# A nanobody against an AAA+ ATPase domain protein from Arachidicoccus soli

The target is an AAA+ ATPase domain-containing protein, possibly one domain of it: MKERDFKHLPDMSDDWKNTFGEIPNSFIMLAFGDSGNGKSSFIMQIIREIMHLGTILYVALEEGISATVQRNINRAFAEDEYYTNIRFTDHTSNYETLFDYLKGRNRERFIIIDSLQYWDIDYRKYKRLKEAFPRKSFIFISHAEGKRPSGKTGINIYYDATVKVFVSHYVAHIISRGGRISNYVIWEAGALQHFGKKELNKLIKAKN

The starting nanobody is: EVQLVESGGGLVQAGGSLRLSCVASGINVRYRALAWYRQPPGNERDWVATIQGKRTFYADSVKGRFTVSRDNAKNTLYLQMNSLEPEDTATYYCWDIGNDIWGQGTLVTVSS

Co-folded model of the target and the binder:
């Protein structure tokens, strides 16, 4: 076994460490939830935590490279004009096209797929992708059906993923390596409005 | 053509300090996410520090001891290394993350 495969992803924030614990340099994350619950904000916060470690490819399959996507990026990085290591694309909607792109030399380290519902992927293709690129990390964004990812592929990826994130009412409910459970408040005002102070405090304390 | 050239490595006693330089050409360091990595003898490259805009990031093993900075007028990235320990012995590389361009490296040896 190579030493790099067992090294943990370094981070710069206590929020990351408290949220995810130790996760591998190469991880699979599945983030799922309904629209309007803070999923996009959560993903942007993840990007801010990892972008110092390598290049990021954001595959915008659901909305494409739209004014909304650009506004979300500019809002998340308003004080940071130096996001030159993040590339956005909507040209890799086909699984094989992305796969062939990633086989190229010096391609991105972190790949974000937004969203699974708009990508021609099944579980076999997912496993092939994971096995072909063991030094890359993948973040899959998915719709939800209740508290579960939408669709058979999403459910199967959920059970294989290193980190599972259910986003609801501006709180991320996280299951990470070893069954570790934590809750992360994406936007305090929005979460407080929904849960109230007492219930939100319970969620913050429920990290075990 | 983008080039990164490291310098400032050498032999230093434990507890000592060194400042590494990475002179860039073909890019403007002001606008780049730039990182320091190190490769201990016989091991893989490990992340040390990154500077991006006004933000700086450090590996846990070097926090409080190392400082990454840049001089935009000299187009140069720096790594100030204080309180050096033998475990800091490595070849240090600078990296332009977005262009995936590495320097040739500069050797730092910390003796006990």
């Amino acid at each position: 076994m190579k030493e790099r495969d067992f090294k943990h992803l370094p981070d710069m924030s206590d929020d990351w460490k408290n949220t995810f614990g130790e996760i591998p340099n190469s991880f699979i994350m599945l983030a799922f939830g309904d629209s309007g619950n803070g999923k996009s904000s959560f993903i942007m916060q993840i990007i801010r935590e990892i972008m110092h470690l390598g290049t990021i490819l954001y595959v915008a399959l659901e909305e494409g490279i739209s004014a909304t996507v650009q506004r979300n990026i500019n809002r998340a990085f308003a004080e940071d004009e130096y996001y030159t290591n993040i590339r956005f694309t909507d040209h890799t909607s086909n699984y094989e096209t992305l796969f062939d792109y990633l086989k190229g030399r010096n391609r991105e380290r972190f790949i974000i797929i937004d969203s699974l519902q708009y990508w021609d992927i099944d579980y076999r293709k997912y496993k092939r992708l994971k096995e072909a690129f063991p030094r890359k990390s993948f973040i899959f964004i998915s719709h939800a059906e209740g508290k579960r990812p939408s669709g058979k592929t999403g459910i199967n990826i959920y059970y294989d993923a290193t980190v599972k994130v259910f986003v609801s009412h501006y709180v991320a409910h996280i299951i990470s390596r070893g069954g570790r459970i934590s809750n992360y408040v994406i936007w305090e005002a929005g979460a407080l409005q929904h849960f109230g102070k007492k219930e939100l405090n319970k969620l913050i304390k429920a990290k075990n | 053509e983008v080039q990164l050239v490291e310098s400032g490595g050498g032999l230093v006693q434990a507890g000592g300090s060194l400042r590494l330089s990475c002179v860039a050409s073909g890019i403007n360091v002001r606008y780049r996410a730039l990182a320091w990595y190190r490769q201990p003898p016989g091991n893989e490259r490990d992340w040390v520090a990154t500077i991006q805009g006004k933000r700086t990031f450090y590996a846990d093993s070097v926090k409080g001891r190392f400082t990454v900075s840049r001089d935009n007028a000299k187009n140069t990235l720096y790594l100030q290394m204080n309180s050096l320990e033998p475990e800091d012995t490595a070849t240090y590389y600078c990296w332009d993350i977005g262009n995936d361009i590495w320097g040739q490296g500069t050797l730092v040896t910390v003796s006990s």

Numbering runs sequentially along each chain rather than by an antibody scheme. All structures and changes in binding here are computed, and none has been confirmed by measurement.

The site takes in the target's helical R48, M51, H52 and L53, the adjoining G54 and T55, and a loop bearing D80, E81, Y82, T84 and N85. Around these lie P10, D11, R87, R107 and R135. The nanobody meets this surface with its three CDR loops and with framework W47. Each trial alters the parent sequence, meaning the best design so far.

## The target loops around Y82 and G54

Trial 1, R32Q+G53S, is favored by the calculation. In CDR2, G53 only grazes the target's D80, whereas serine rests against target E81 and hydrogen-bonds to the backbone of target Y82. In CDR1, position 32 stays at the edge of target T84, while neighboring Y31 gains a backbone hydrogen bond to that threonine. A small polar side chain plausibly suits this loop, but the replacements are not tested separately. Both enter the parent sequence.

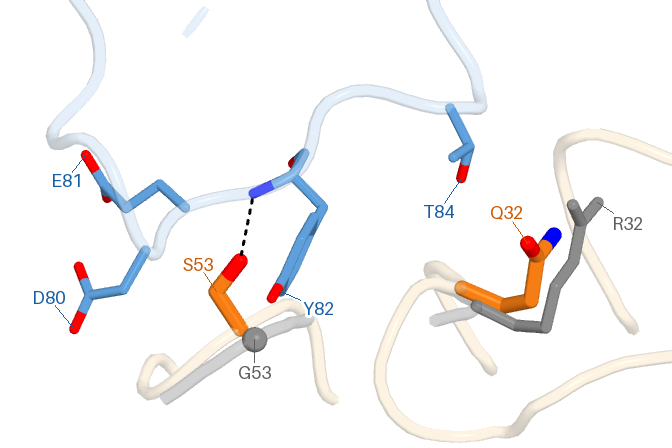
G53S and R32Q near target D80, E81, Y82 and T84, with old side chains gray, new ones orange and target residues blue. Each close-up shows one of several predicted models, with close polar atoms joined by dashes; some don't hold up in repeat predictions, and the text doesn't count them.

Trial 2, I97R+D100S, is predicted to weaken binding sharply. In the parent's CDR3, I97 lies against target G54, T55 and N85, and D100 touches and hydrogen-bonds to target N106. The variant cannot be placed reliably, so its contacts are unknown. Putting a charge into a close-fitting spot could be costly, as could shortening the aspartate. Neither replacement is kept.

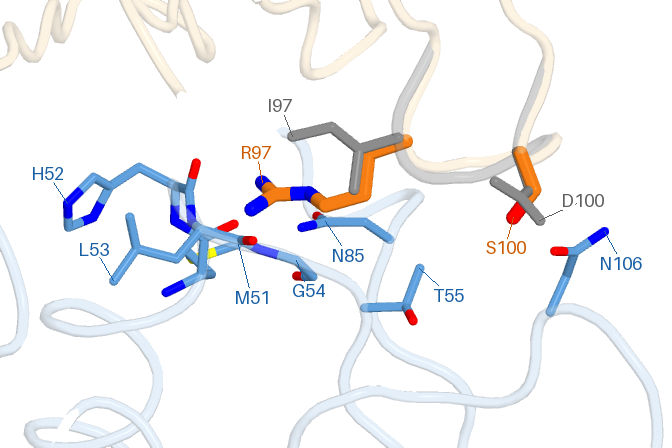
I97R and D100S laid onto the parent's pose, near target G54, T55, N85 and N106.

## CDR2 at the target's D11 and H52, and nearby positions

In trial 3, F57L comes out far behind in the prediction. The phenyl ring of this CDR2 residue sits against target D11 and H52, and with leucine no dependable binding mode emerges. Leucine is also hydrophobic but has no flat face, which suggests that shape matters here. F57 stays.

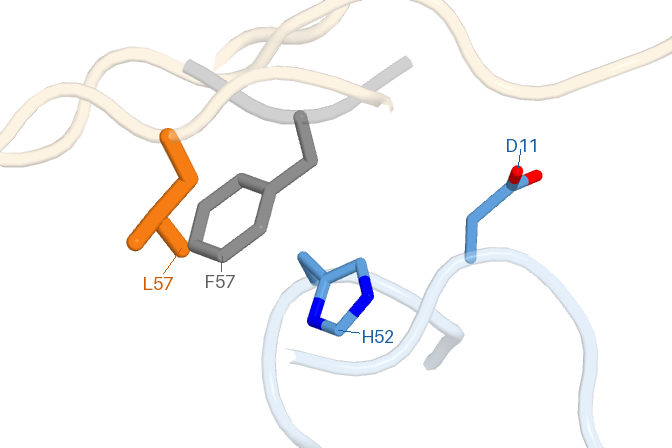
F57L beside target D11 and H52.

Trial 4, A33Q+Y58N+D100T, is expected to hurt badly and is dropped. The parent's A33, in CDR1, lightly brushes target T84 and N85. Its Y58, in CDR2, hydrogen-bonds to target D11 through the backbone, and its D100 engages target N106. The variant's position on the target is uncertain. Glutamine may be too large for the alanine's space, but any of the three replacements could be responsible.

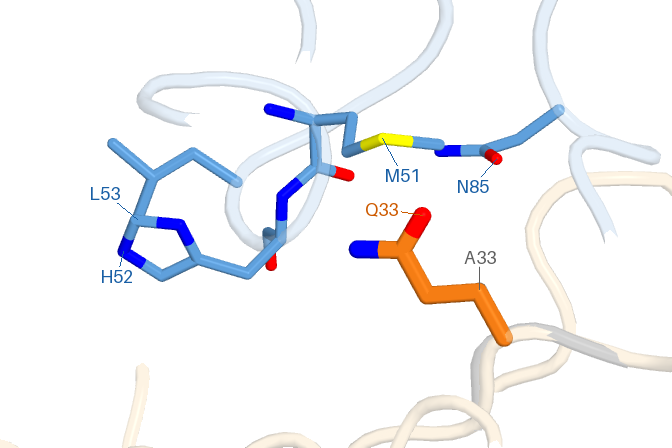
A33Q laid onto the parent's pose, near target M51, H52, L53 and N85.

Trial 5, Q32L+F57L, is strongly disfavored by the calculation. The parent's Q32 has only a marginal contact with target T84, but the ring at 57 is removed again, and again the complex is poorly defined. Since F57L does this alone, we learn little about leucine at 32. The parent sequence is unchanged.

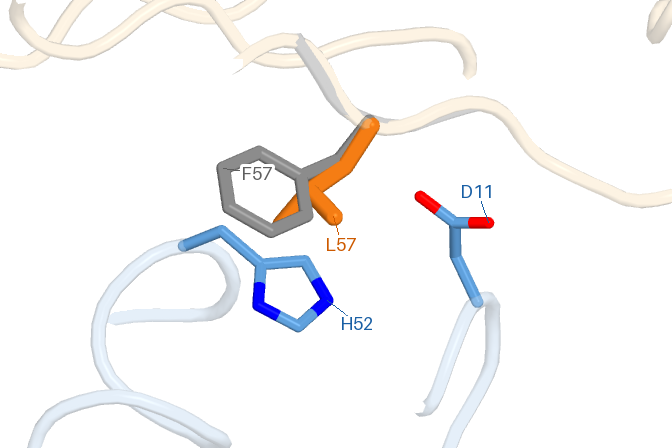
F57L laid onto the parent's pose, beside target D11 and H52.

F57I, in trial 6, is predicted to diminish binding greatly. Isoleucine takes the ring's place by target D11 and H52 and yields no trustworthy pose, so it is set aside. With leucine and isoleucine behaving alike, hydrophobicity alone seems insufficient at this position.

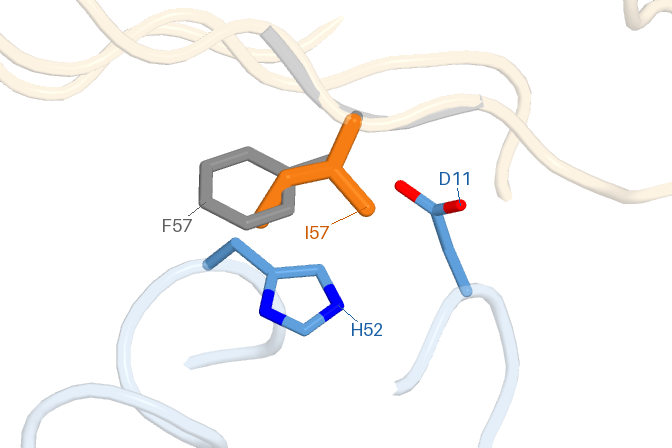
F57I laid onto the parent's pose, beside target D11 and H52.

Trial 7 makes G98Y in CDR3, and it comes out far behind in the prediction. The glycine skims target T55, T84 and N85, while the tyrosine variant has no reliable placement. A large ring may not fit among these residues, or the loop may rely on glycine's backbone freedom. Glycine is retained.

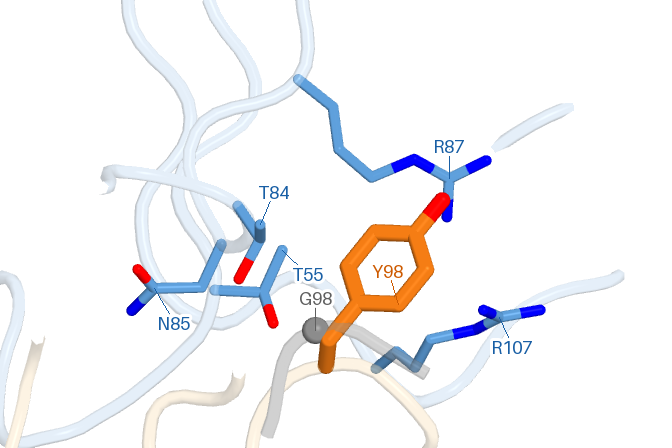
G98Y among target T55, T84, N85, R87 and R107.

In trial 8, F57H is predicted to strengthen binding. Like phenylalanine, histidine lies against target H52, but it also hydrogen-bonds to target D11. The nanobody's Q52 loses its contact with target M51 along the way. The likely advantage is that imidazole keeps a flat ring while offering the aspartate a polar partner. H57 joins the parent sequence.

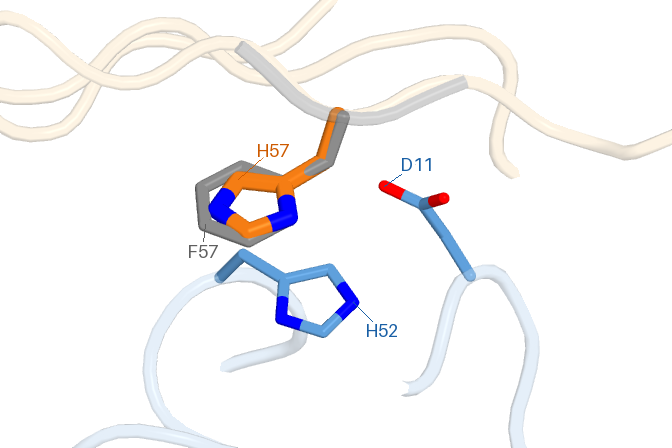
F57H beside target D11 and H52.

## CDR1 along the target's Y82 and T84

Trial 9, Y31G, is expected to hurt considerably. Y31 rests on target Y82 and makes a backbone hydrogen bond to target T84, whereas glycine keeps only a faint contact with either. The nanobody's S53 also loses its bond to the backbone of target Y82. The tyrosine therefore appears both to supply contact surface and to steady the nearby hydrogen bonds, and it stays.

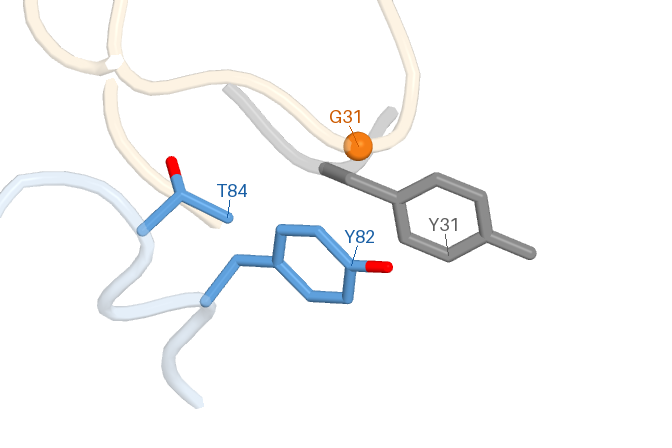
Y31G near target Y82 and T84.

Q32T, in trial 10, is disfavored by the calculation. Both side chains are peripheral to target T84, but the backbone hydrogen bond to that residue moves from the nanobody's Y31 to its A33. A beta-branched threonine may shift CDR1, although the contacts do not clearly explain the loss. Q32 remains.

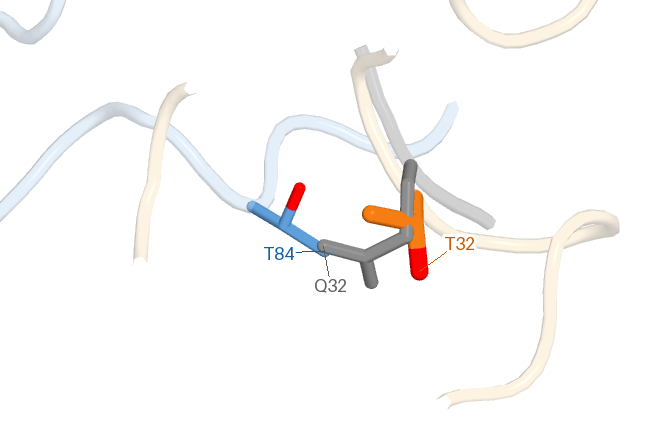
Q32T near target T84.

Trial 11, Q32H+H57F+G98N, is predicted to diminish binding. Histidine at 32 still only grazes target T84. Phenylalanine at 57 keeps the contact with target H52 but gives up the hydrogen bond to target D11. At 98, glycine's backbone bond to target R87 is exchanged for an asparagine that hydrogen-bonds to target T84 and leans on target N85.

Elsewhere, the nanobody's A33, Q52 and S53 gain contact with target N85, M51 and Y82 respectively, while its I97 loses contact with N85. Reversing trial 8 probably contributes to the setback, so the other two replacements cannot be judged individually. None is carried forward.

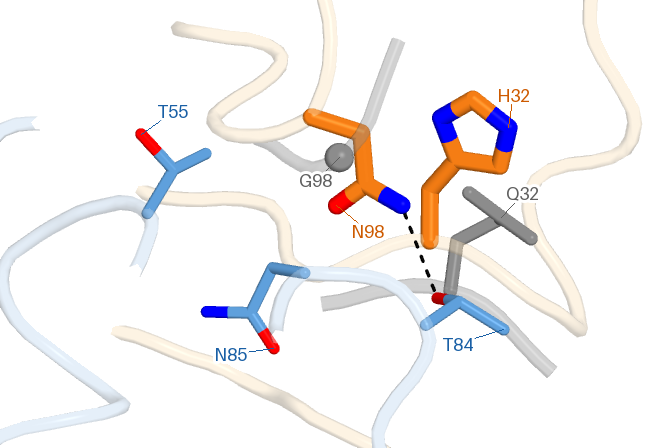
G98N and Q32H near target T55, T84 and N85.

## The surface around the target's G54 and N85

In trial 12, I97F is predicted to weaken binding severely. The parent's I97 fits against target G54 and N85, with its backbone hydrogen-bonded to target T55. With phenylalanine, the calculation finds no convincing complex. A broad, rigid ring probably cannot be accommodated so close to the target's main chain. I97 is kept.

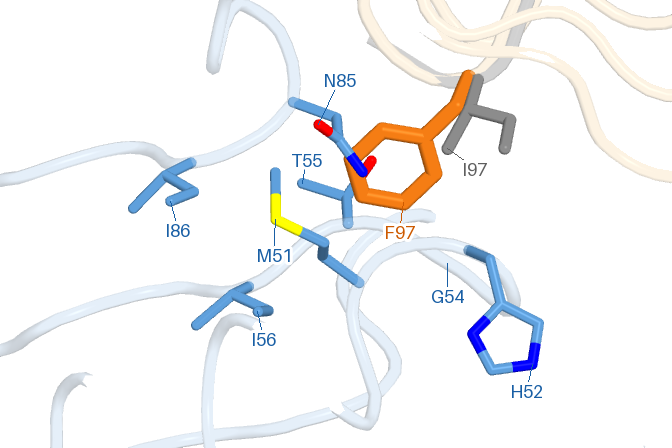
I97F laid onto the parent's pose, near target M51, H52, G54, T55 and N85.

Trial 13, K54I+Y58W+N99F, is heavily disfavored by the calculation. In the parent, K54 of CDR2 forms a salt bridge with target D80, the backbone of Y58 binds target D11, and N99 of CDR3 just reaches target R107. The variant's pose is unresolved. Isoleucine cannot make the salt bridge, which is one plausible cost, but the two larger aromatics may matter too. All three replacements are discarded.

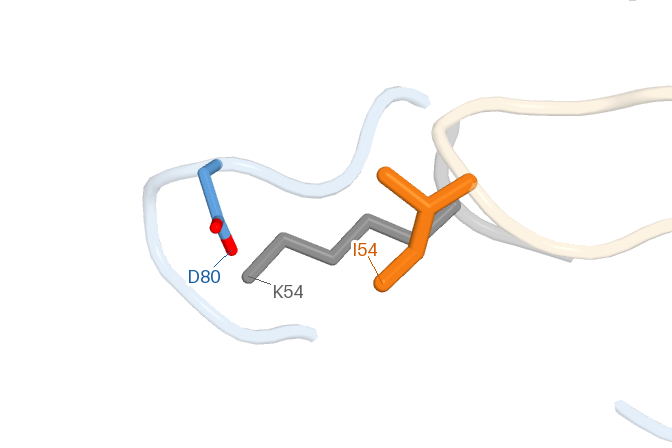
K54I laid onto the parent's pose, near target D80.

Trial 14, Y31W+A33R+G98K, comes out far behind in the prediction and is also left out. It enlarges the nanobody's Y31, which sits against target Y82, along with A33 beside target T84 and N85, and G98, whose backbone binds target R87. No reliable pose results. Crowding by two long side chains is a reasonable guess, as is repulsion from the target's arginine, but no single cause is isolated.

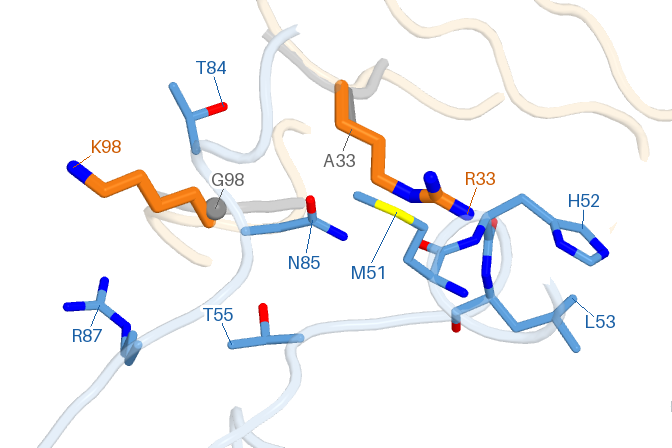
G98K and A33R laid onto the parent's pose, near target T55, T84, N85 and R87.

Trial 15, N28T+Q52I+I97M, is predicted to boost binding. Position 28 in CDR1 has no steady target contact before or after. In CDR2, Q52 hydrogen-bonds to target N85 and the backbone of target Y82, and isoleucine trades those bonds for nonpolar contact with target M51. M97 preserves isoleucine's contacts with target G54 and N85 and the backbone bond to target T55.

The nanobody's A33 now rests against target N85 and makes a backbone bond to target T84, while its S53 loses contact with target E81. Isoleucine is a natural partner for the target's methionine, and flexible M97 may adapt where phenylalanine cannot, but the credit belongs to the set. All three are carried forward.

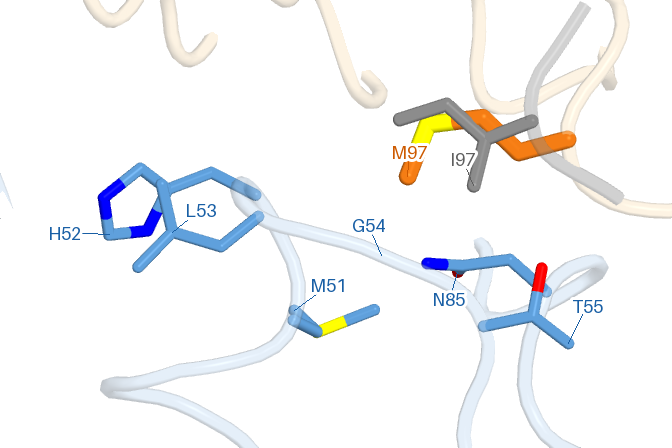
I97M near target M51, H52, G54, T55 and N85.

## The interface as a whole

The best design of the run comes from trial 15: EVQLVESGGGLVQAGGSLRLSCVASGITVRYQALAWYRQPPGNERDWVATIISKRTHYADSVKGRFTVSRDNAKNTLYLQMNSLEPEDTATYYCWDMGNDIWGQGTLVTVSS

It carries N28T+R32Q+Q52I+G53S+F57H+I97M and comes out far ahead of the start in the prediction, although its modelled interface is only moderately certain.

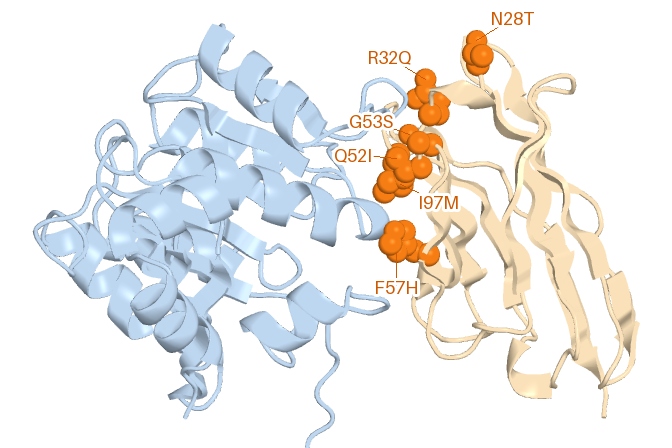
The whole final complex, with the target pale blue, the nanobody pale orange and side chains that differ from the start as orange spheres.

The predictions favor a flat ring at nanobody position 57 against target H52, with histidine, which also hydrogen-bonds to target D11, the best of those tried. They favor keeping Y31 against target Y82, and glutamine over threonine at 32, where the final model shows a hydrogen bond to target T84. At 97 they favor isoleucine or methionine over target G54 and N85. Nonpolar I52 by target M51 and small, polar S53 by the backbone of target Y82 belong to favored combinations, though neither is tested alone.

Around this core, the model has the nanobody's W47 covering target P10, D11, H52 and L53, and its T50 bonded to the backbone of target H52. Salt bridges link nanobody E44, K54, R55 and K63 to target R135, D80, E81 and D11 respectively, although R55 also lies near the like charge of target R48. These positions are never varied singly, so their importance remains an inference.

The predictions argue against leucine or isoleucine at 57, glycine at 31, phenylalanine at 97 and tyrosine at 98. Long side chains at 33 appear only in disfavored combinations, so alanine there and glycine at 98 are the safer choices beside the target's T84 and N85.